# Varying a minibinder against a TFIIB-type domain-containing protein

Target, a TFIIB-type domain-containing protein from Eubacteriales: MIEDNEQKIINIFPAIIERNRQKICQCKNPTYVIDETNHIVSCEECGAILDPWAVLFEIAQRWEQIAKDTAREKERLKFWREEERKIIRLRGVQDITRKYRQGMWPVCPECKQVFDPGEVSGFVNAALYGMNKGEDT

Starting binder: GLSDEDAFELIEQLFDAMKSASDDDDQFKLIREILKILKSSSGSDYSSQVVYLLLKLIRIAPKFFDDDDDYDDMKDRLGIKIRR

The two are predicted to dock like this:
């Protein structure tokens, strides 16, 4: 009673046999044409009629890959937006430097006195002082 | 196994659960379960039901991406054309 093994060996490749009956498609990453009325799936490039299950499996794989790529691009965009904020903060400092090279000295917004930025010697941590408003939003 | 009608009823329930799933990993697990059930079933309506599921998947695929994608864009990215 070993006929089940022979049937199982033959049945191990039923999807391969079905594709062989319907013309073998060898195209790489083809576009699939879905006939909505007749419920037939074919390869746009070679015209072969395809097993709809194999196409559904392939489309699910393409969809999963697109989702992974989209998530990666979303994280990359988030990273560059954070870098843009840093650059905007630094442009204020660059403007002070540029005007200083032109012989101009800044006016302190608090005391309204002119000061030489070359004489600045003290700094405080902005997060500890509570002045980093971009992080609060 | 299951009769064809029972299998496709279960597949419709899994598809509805997939539409409600909160993250992509759960949704792809449900798609794989649907494919498993379809692989184990055979009947006179098999190709029509698989094509029906393909069409349903294509219509919900945009919700897994940013709002910028639309139905036609998704068909192009998946490599699909639909004809009547």
């Amino acid at each position: 009673m070993i006929e089940d093994n022979e049937q199982k060996i033959i049945n191990i490749f039923p999807a391969i046999i079905e594709r062989n009956r319907q013309k073998i498609c060898q195209c790489k990453n083809p576009t699939y044409v879905i006939d909505e009325t007749n419920h037939i799936v074919s390869c746009e490039e070679c015209g072969a009629i395809l097993d709809p299950w194999a196409v559904l499996f392939e489309i699910a794989q393409r969809w999963e890959q697109i989702a992974k790529d989209t998530a990666r691009e979303k994280e990359r965009l988030k990273f560059w937006r954070e870098e843009e904020r840093k650059i905007i903060r630094l442009r204020g400092v660059q403007d002070i430097t540029r005007k200083y090279r032109q012989g101009m000295w800044p006016v302190c917004p608090e005391c309204k006195q002119v000061f030489d930025p070359g004489e600045v010697s003290g700094f405080v941590n902005a997060a500890l002082y509570g002045m980093n408003k971009g992080e609060d939003t | 196994g299951l009769s064809d009608e029972d299998a496709f009823e279960l597949i419709e329930q899994l598809f509805d659960a997939m539409k409600s799933a909160s993250d992509d990993d759960d949704q792809f697990k449900l798609i794989r379960e649907i494919l498993k059930i379809l692989k184990s079933s055979s009947g006179s309506d098999y190709s029509s039901q698989v094509v029906y599921l393909l069409l349903k998947l294509i219509r919900i695929a945009p919700k897994f991406f940013d709002d910028d994608d639309d139905y036609d864009d998704m068909k192009d990215r998946l490599g699909i054309k639909i004809r009547r």

All structures and outcomes here were computed rather than measured, and real binding may differ.

## 1. R77→I + L78→Y + R83→H

R77→I + L78→Y + R83→H in the binder greatly weakened predicted binding relative to the starting design, the first baseline. In helix 4, R77 had touched target I66, and L78 had nestled among target I59, R62, W63 and I66. R83 had paired its backbone with target I34 and E36. The variant could not be placed reliably, leaving the cause unresolved.

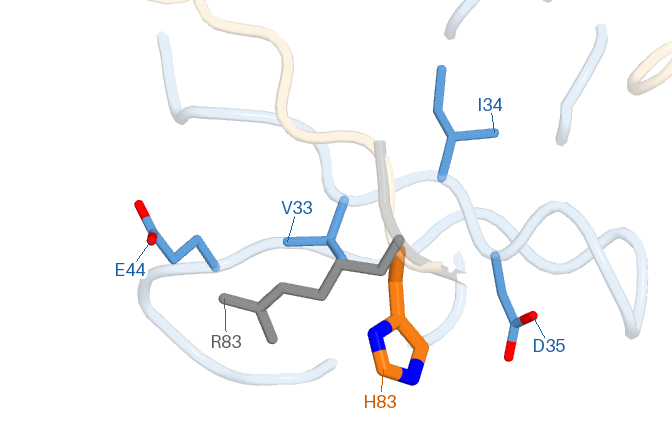
R83→H near target V33, I34, D35 and E44, with the old side chain gray, the new one orange and target residues blue. In every panel, a dashed line is a polar contact in that particular model; the text counts only contacts that most of the models share.

## 2. S47→N + K81→I

Checked computationally, S47→N + K81→I looked like a wash. N47, in helix 3, leaned on target P52. In the binder's strand, I81 gave up the salt bridge to target E44 but reached V33 and kept its backbone hydrogen bonds to Y32 and I34, suggesting that the charge was dispensable. The baseline stood.

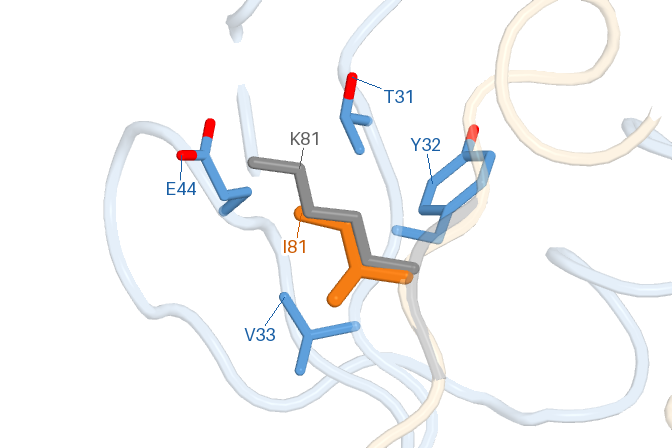
K81→I beside target T31, Y32, V33 and E44.

## 3. L35→Q + S44→R

Carrying L35→Q + S44→R, the modelled complex appeared more stable than the baseline. In helix 2, L35 had lain against target W53, L56 and F57. Q35 instead met F57, A60 and Q61, and its amide hydrogen-bonded to target E64, which leucine's side chain cannot do. Loop residue R44 made no lasting contact, while helix 1 gained contacts with target W53 and W63. The glutamine was the likelier contributor, though it was not tested alone. This variant became the baseline.

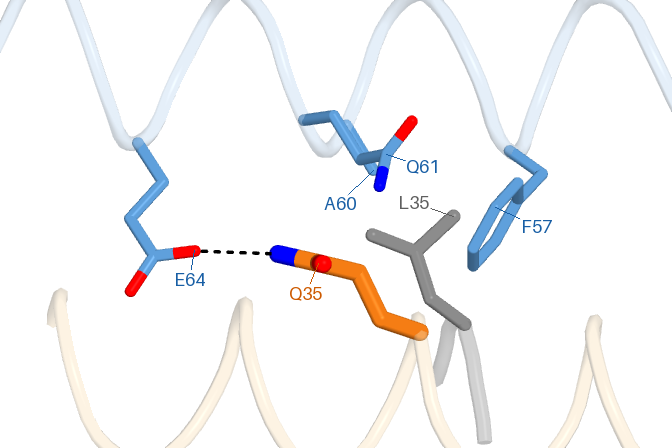
L35→Q with target F57, A60, Q61 and E64, the old binder overlaid on the new pose.

## 4. F15→N + F64→K

The F15→N + F64→K variant was built from the new baseline and was predicted to be a far weaker binder. F15 had only grazed target L56, and K64 still touched target W63, yet binder A7 and I11 lost target W53. Replacing aromatic rings with polar groups may have loosened the binder's own core. Both swaps were dropped.

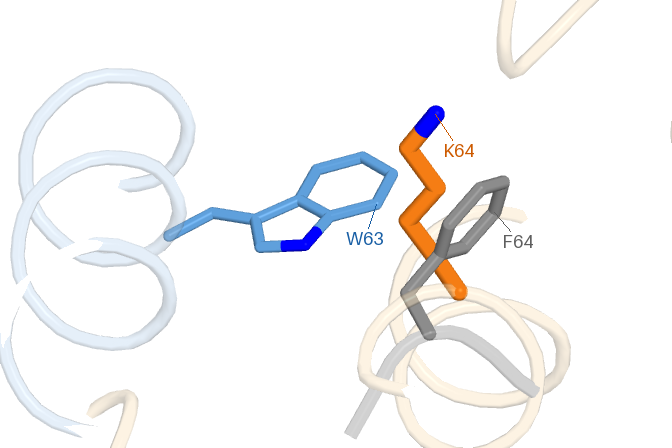
F64→K next to target W63.

## 5. G43→V + S48→T + V51→W

The prediction was that G43→V + S48→T + V51→W weakened binding sharply. V51 had sat against target H39 and P52, whereas the much larger W51 spread across I34, D35, H39 and I40. T48 lost target H39, and V43 reached target W53 as binder A7 and I11 left it. The tryptophan may have displaced the binder. The baseline was retained.

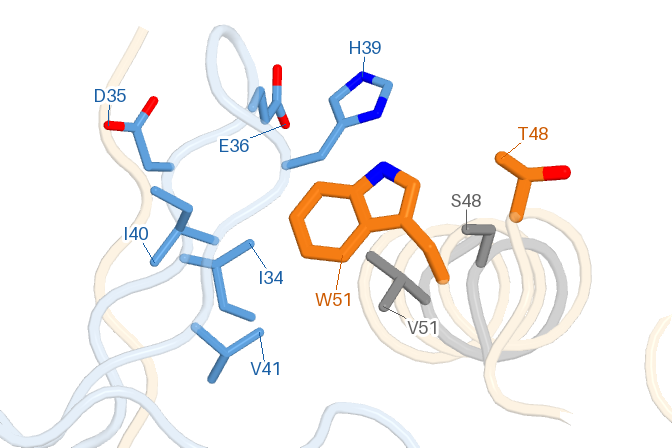
V51→W and S48→T with target I34, D35, E36, H39, I40 and V41, the old binder overlaid on the new pose.

## 6. I31→A + L53→R + R84→S

In the I31→A + L53→R + R84→S variant, computed binding was much weaker than in the baseline. I31 had covered target A60, W63 and E64, L53 had met target L56, and terminal R84 had contributed little contact. No dependable structure emerged, but shrinking one hydrophobic side chain and charging another plausibly undermined the interface. Nothing was carried forward.

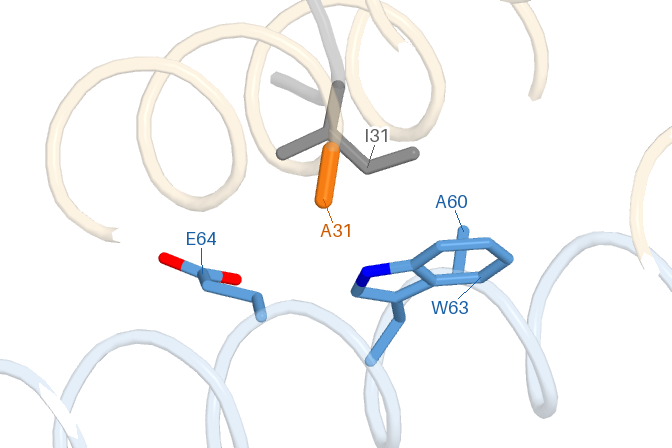
I31→A near target A60, W63 and E64.

## 7. L78→Y + I82→K + R84→L

L78→Y + I82→K + R84→L weakened predicted binding and was discarded. Y78 made a backbone hydrogen bond with target W63 but lost leucine's packing against I59, R62, W63 and I66. K82 added a salt bridge to target E36, and L84 made no lasting contact. Tyrosine had now appeared in two losing variants, suggesting that its ring fitted this site poorly.

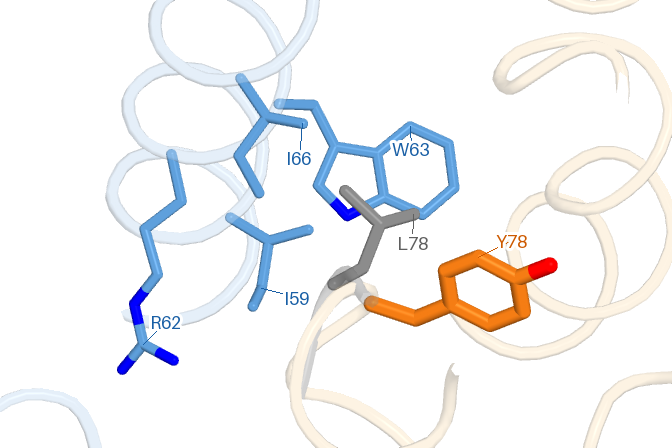
L78→Y with target I59, R62, W63 and I66.

## 8. V51→M + L54→K

Checked in silico, V51→M + L54→K looked like a severe downgrade, and the baseline stayed. V51 had touched target H39 and P52, while L54 had rested on target I34, V55, L56 and I59. The new binding geometry was uncertain. Burying lysine's charge in that hydrophobic patch would probably be costly, although methionine may have shared the blame.

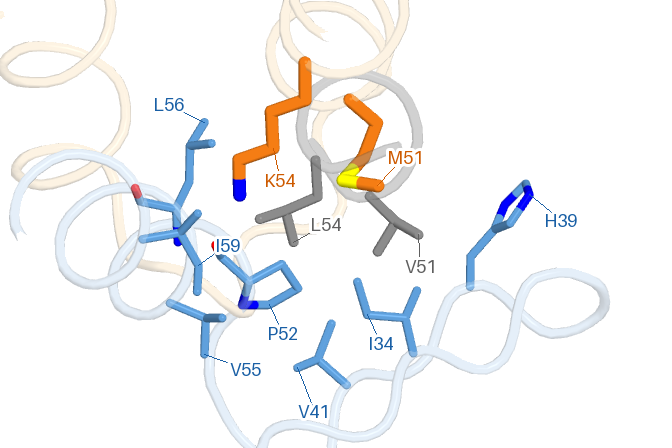
L54→K and V51→M with target I34, H39, V41, P52, V55, L56 and I59, the variant overlaid on the earlier pose.

## 9. L38→M + G79→A + I80→V

With L38→M + G79→A + I80→V, the modelled complex appeared less stable than the baseline. M38 still met target W53, L56 and F57, and V80 still met target I34 and I59. A79 kept its backbone bond to target Y32 and added contact with T31. These largely preserved contacts did not explain the decline. The variant was set aside.

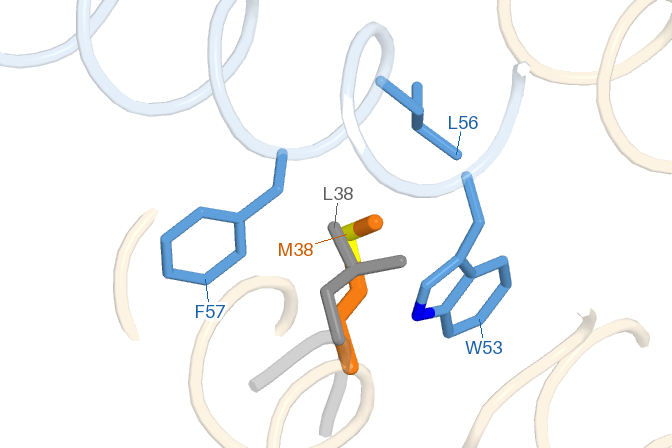
L38→M against target W53, L56 and F57.

## 10. S41→Q + F65→E + I80→V

The S41→Q + F65→E + I80→V variant was predicted to be the stronger binder and replaced the baseline. Loop residue F65 had lain on target W63, I66 and A67, whereas E65 hydrogen-bonded to T70, a suitable polar partner. Q41 stayed against target W53 but lost a backbone hydrogen bond, and V80 kept isoleucine's contacts. Because I80→V had also appeared in a losing variant, its companions or their combination probably mattered.

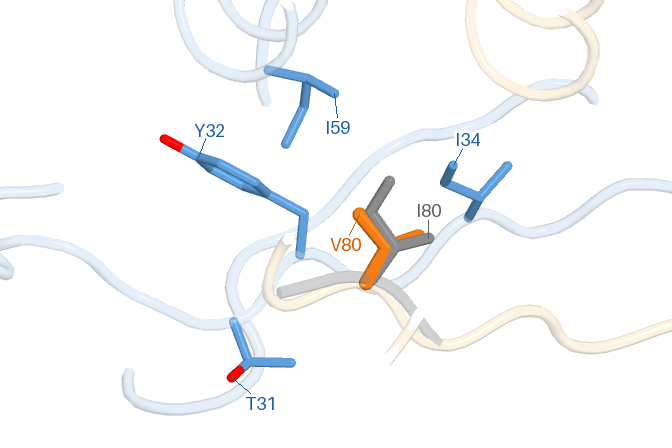
I80→V among target T31, Y32, I34 and I59.

## 11. Q27→M + F28→M + L38→M

Q27→M + F28→M + L38→M, all in helix 2, was expected to weaken binding greatly and was not kept. M27 and M38 retained their predecessors' partners, but M28 lost target E64 while keeping A67 and K68. Binder D4 and A7 also lost target W53. Flexible methionines may have held the helix less firmly, consistent with the earlier setback involving L38→M.

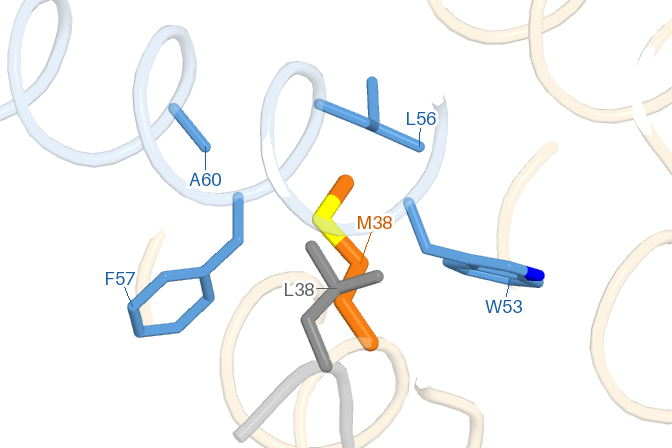
L38→M with target W53, L56, F57 and A60.

## 12. V51→I + L54→I + L55→I

In the V51→I + L54→I + L55→I variant, predicted binding was stronger, making it the baseline. I51 kept target H39 and traded P52 for the hydrophobic I34 and V41. I54 retained target I34, L56 and I59, while I55 kept only E36. Hydrogen bonds appeared from binder D4, G43 and R44 to target W53, D51 and I49, respectively, although R44 lost a salt bridge to D51. Together, these modest changes of shape may have seated helix 3 better.

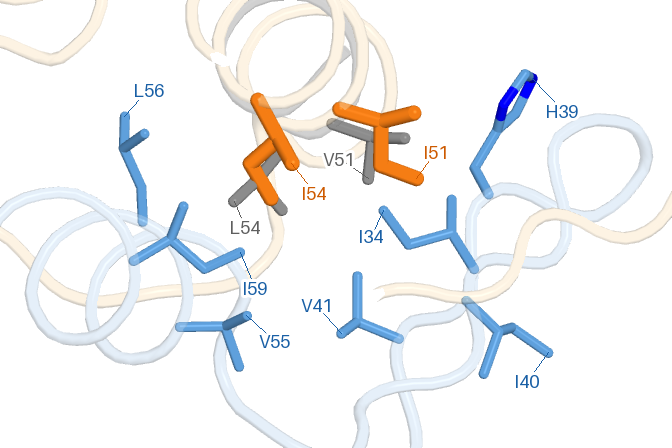
L54→I and V51→I with target I34, H39, I40, V41, V55, L56 and I59.

## 13. S48→A + I60→V

S48→A + I60→V left predicted binding about as it was, so the baseline remained. A48 still touched target H39, suggesting that serine's hydroxyl was unnecessary. Loop residue V60 kept its backbone bond to target W63 but no longer packed against it. Binder M74 gained contact with that tryptophan, perhaps compensating.

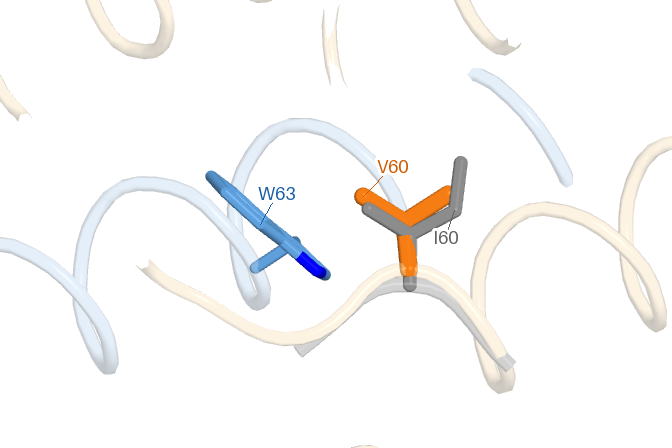
I60→V beside target W63.

## 14. Q41→K + G43→H + R83→D

Checked computationally, Q41→K + G43→H + R83→D looked like a downgrade and was dropped. K41 lost target W53, and H43 touched it but gave up glycine's backbone bond to target D51. D83 lost its backbone pairing with target E36 and brought a negative charge near target D35. Repulsion and a disturbed loop were both plausible causes.

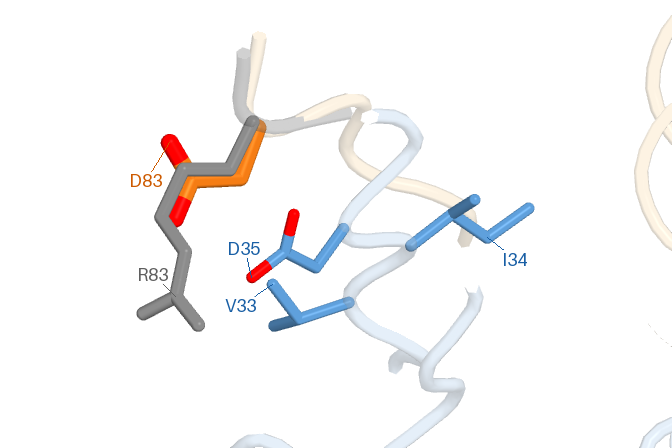
R83→D near target V33, I34 and D35.

## 15. S20→N + P62→A + R84→N

Carrying S20→N + P62→A + R84→N, the modelled complex appeared about as stable as the baseline, which was retained. Position 20 stayed off the interface. A62 lost proline's contacts with target W63 and A67, though binder A61 and E65 picked up W63. N84 surrendered a salt bridge to target E36, suggesting that this terminal charge mattered little.

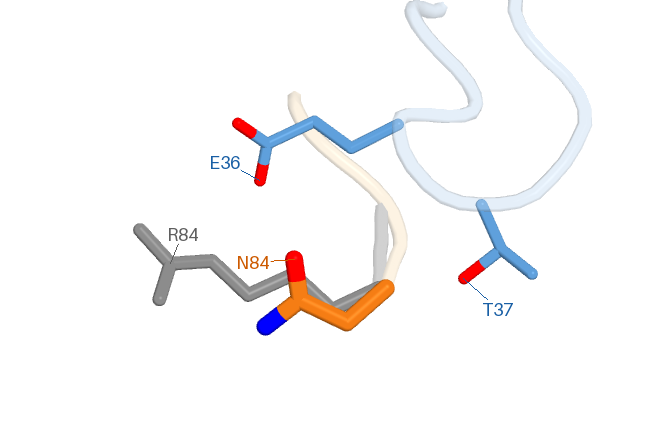
R84→N near target E36 and T37.

## 16. S48→K + L78→V + R83→K

The S48→K + L78→V + R83→K variant was predicted to bind about as well as the baseline and was not adopted. K48 still met target H39. V78 lost target I66 but, unlike tyrosine, stayed against I59, R62 and W63. K83 preserved both the positive charge and the backbone pairing with target I34 and E36, which may explain why it was tolerated.

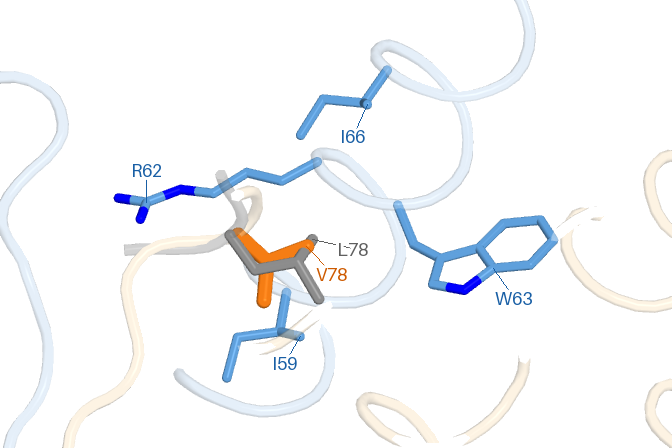
L78→V with target I59, R62, W63 and I66.

## The resulting design

Variant 12 was the best overall, with a confidently modelled interface and far better predicted binding than the start. It carried L35→Q + S41→Q + S44→R + V51→I + L54→I + L55→I + F65→E + I80→V.

Final binder: GLSDEDAFELIEQLFDAMKSASDDDDQFKLIREIQKILKSQSGRDYSSQVIYLIIKLIRIAPKFEDDDDDYDDMKDRLGVKIRR

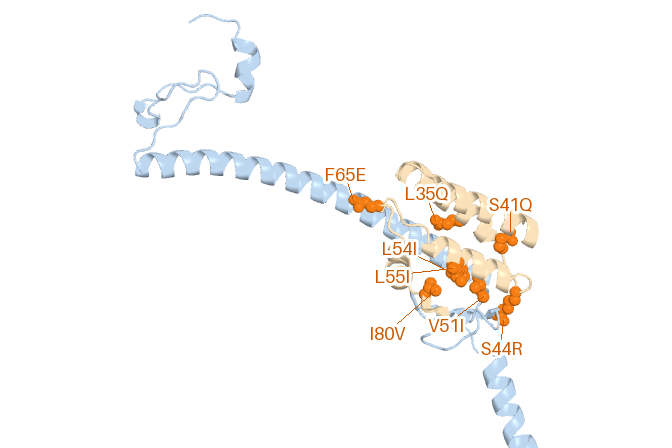
The final complex, with the target pale blue, the binder pale orange and side chains that differ from the start as orange spheres.

## What the predictions favored

Since swaps came in groups, preferences at single positions remained inferences. The predictions favored branched hydrophobic side chains at binder positions 51, 54 and 80, around target I34, and leucine or valine at 78, beside target I59 and W63. They also favored keeping I31 against target W63, L38 against target W53 and F57, L53 against target L56, and the phenylalanines at 15, 28 and 64.

Glutamine at binder position 35 suited target E64. The binder's segment from 79 to 83 paired with target Y32, I34 and E36 through its backbone, while the salt bridges from binder 81 and 84 seemed optional.

The predictions argued against bulky aromatics at binder positions 51 or 78, positive charge at 53 or 54, methionine at 38, replacing G43, and an acid at 83 near target D35.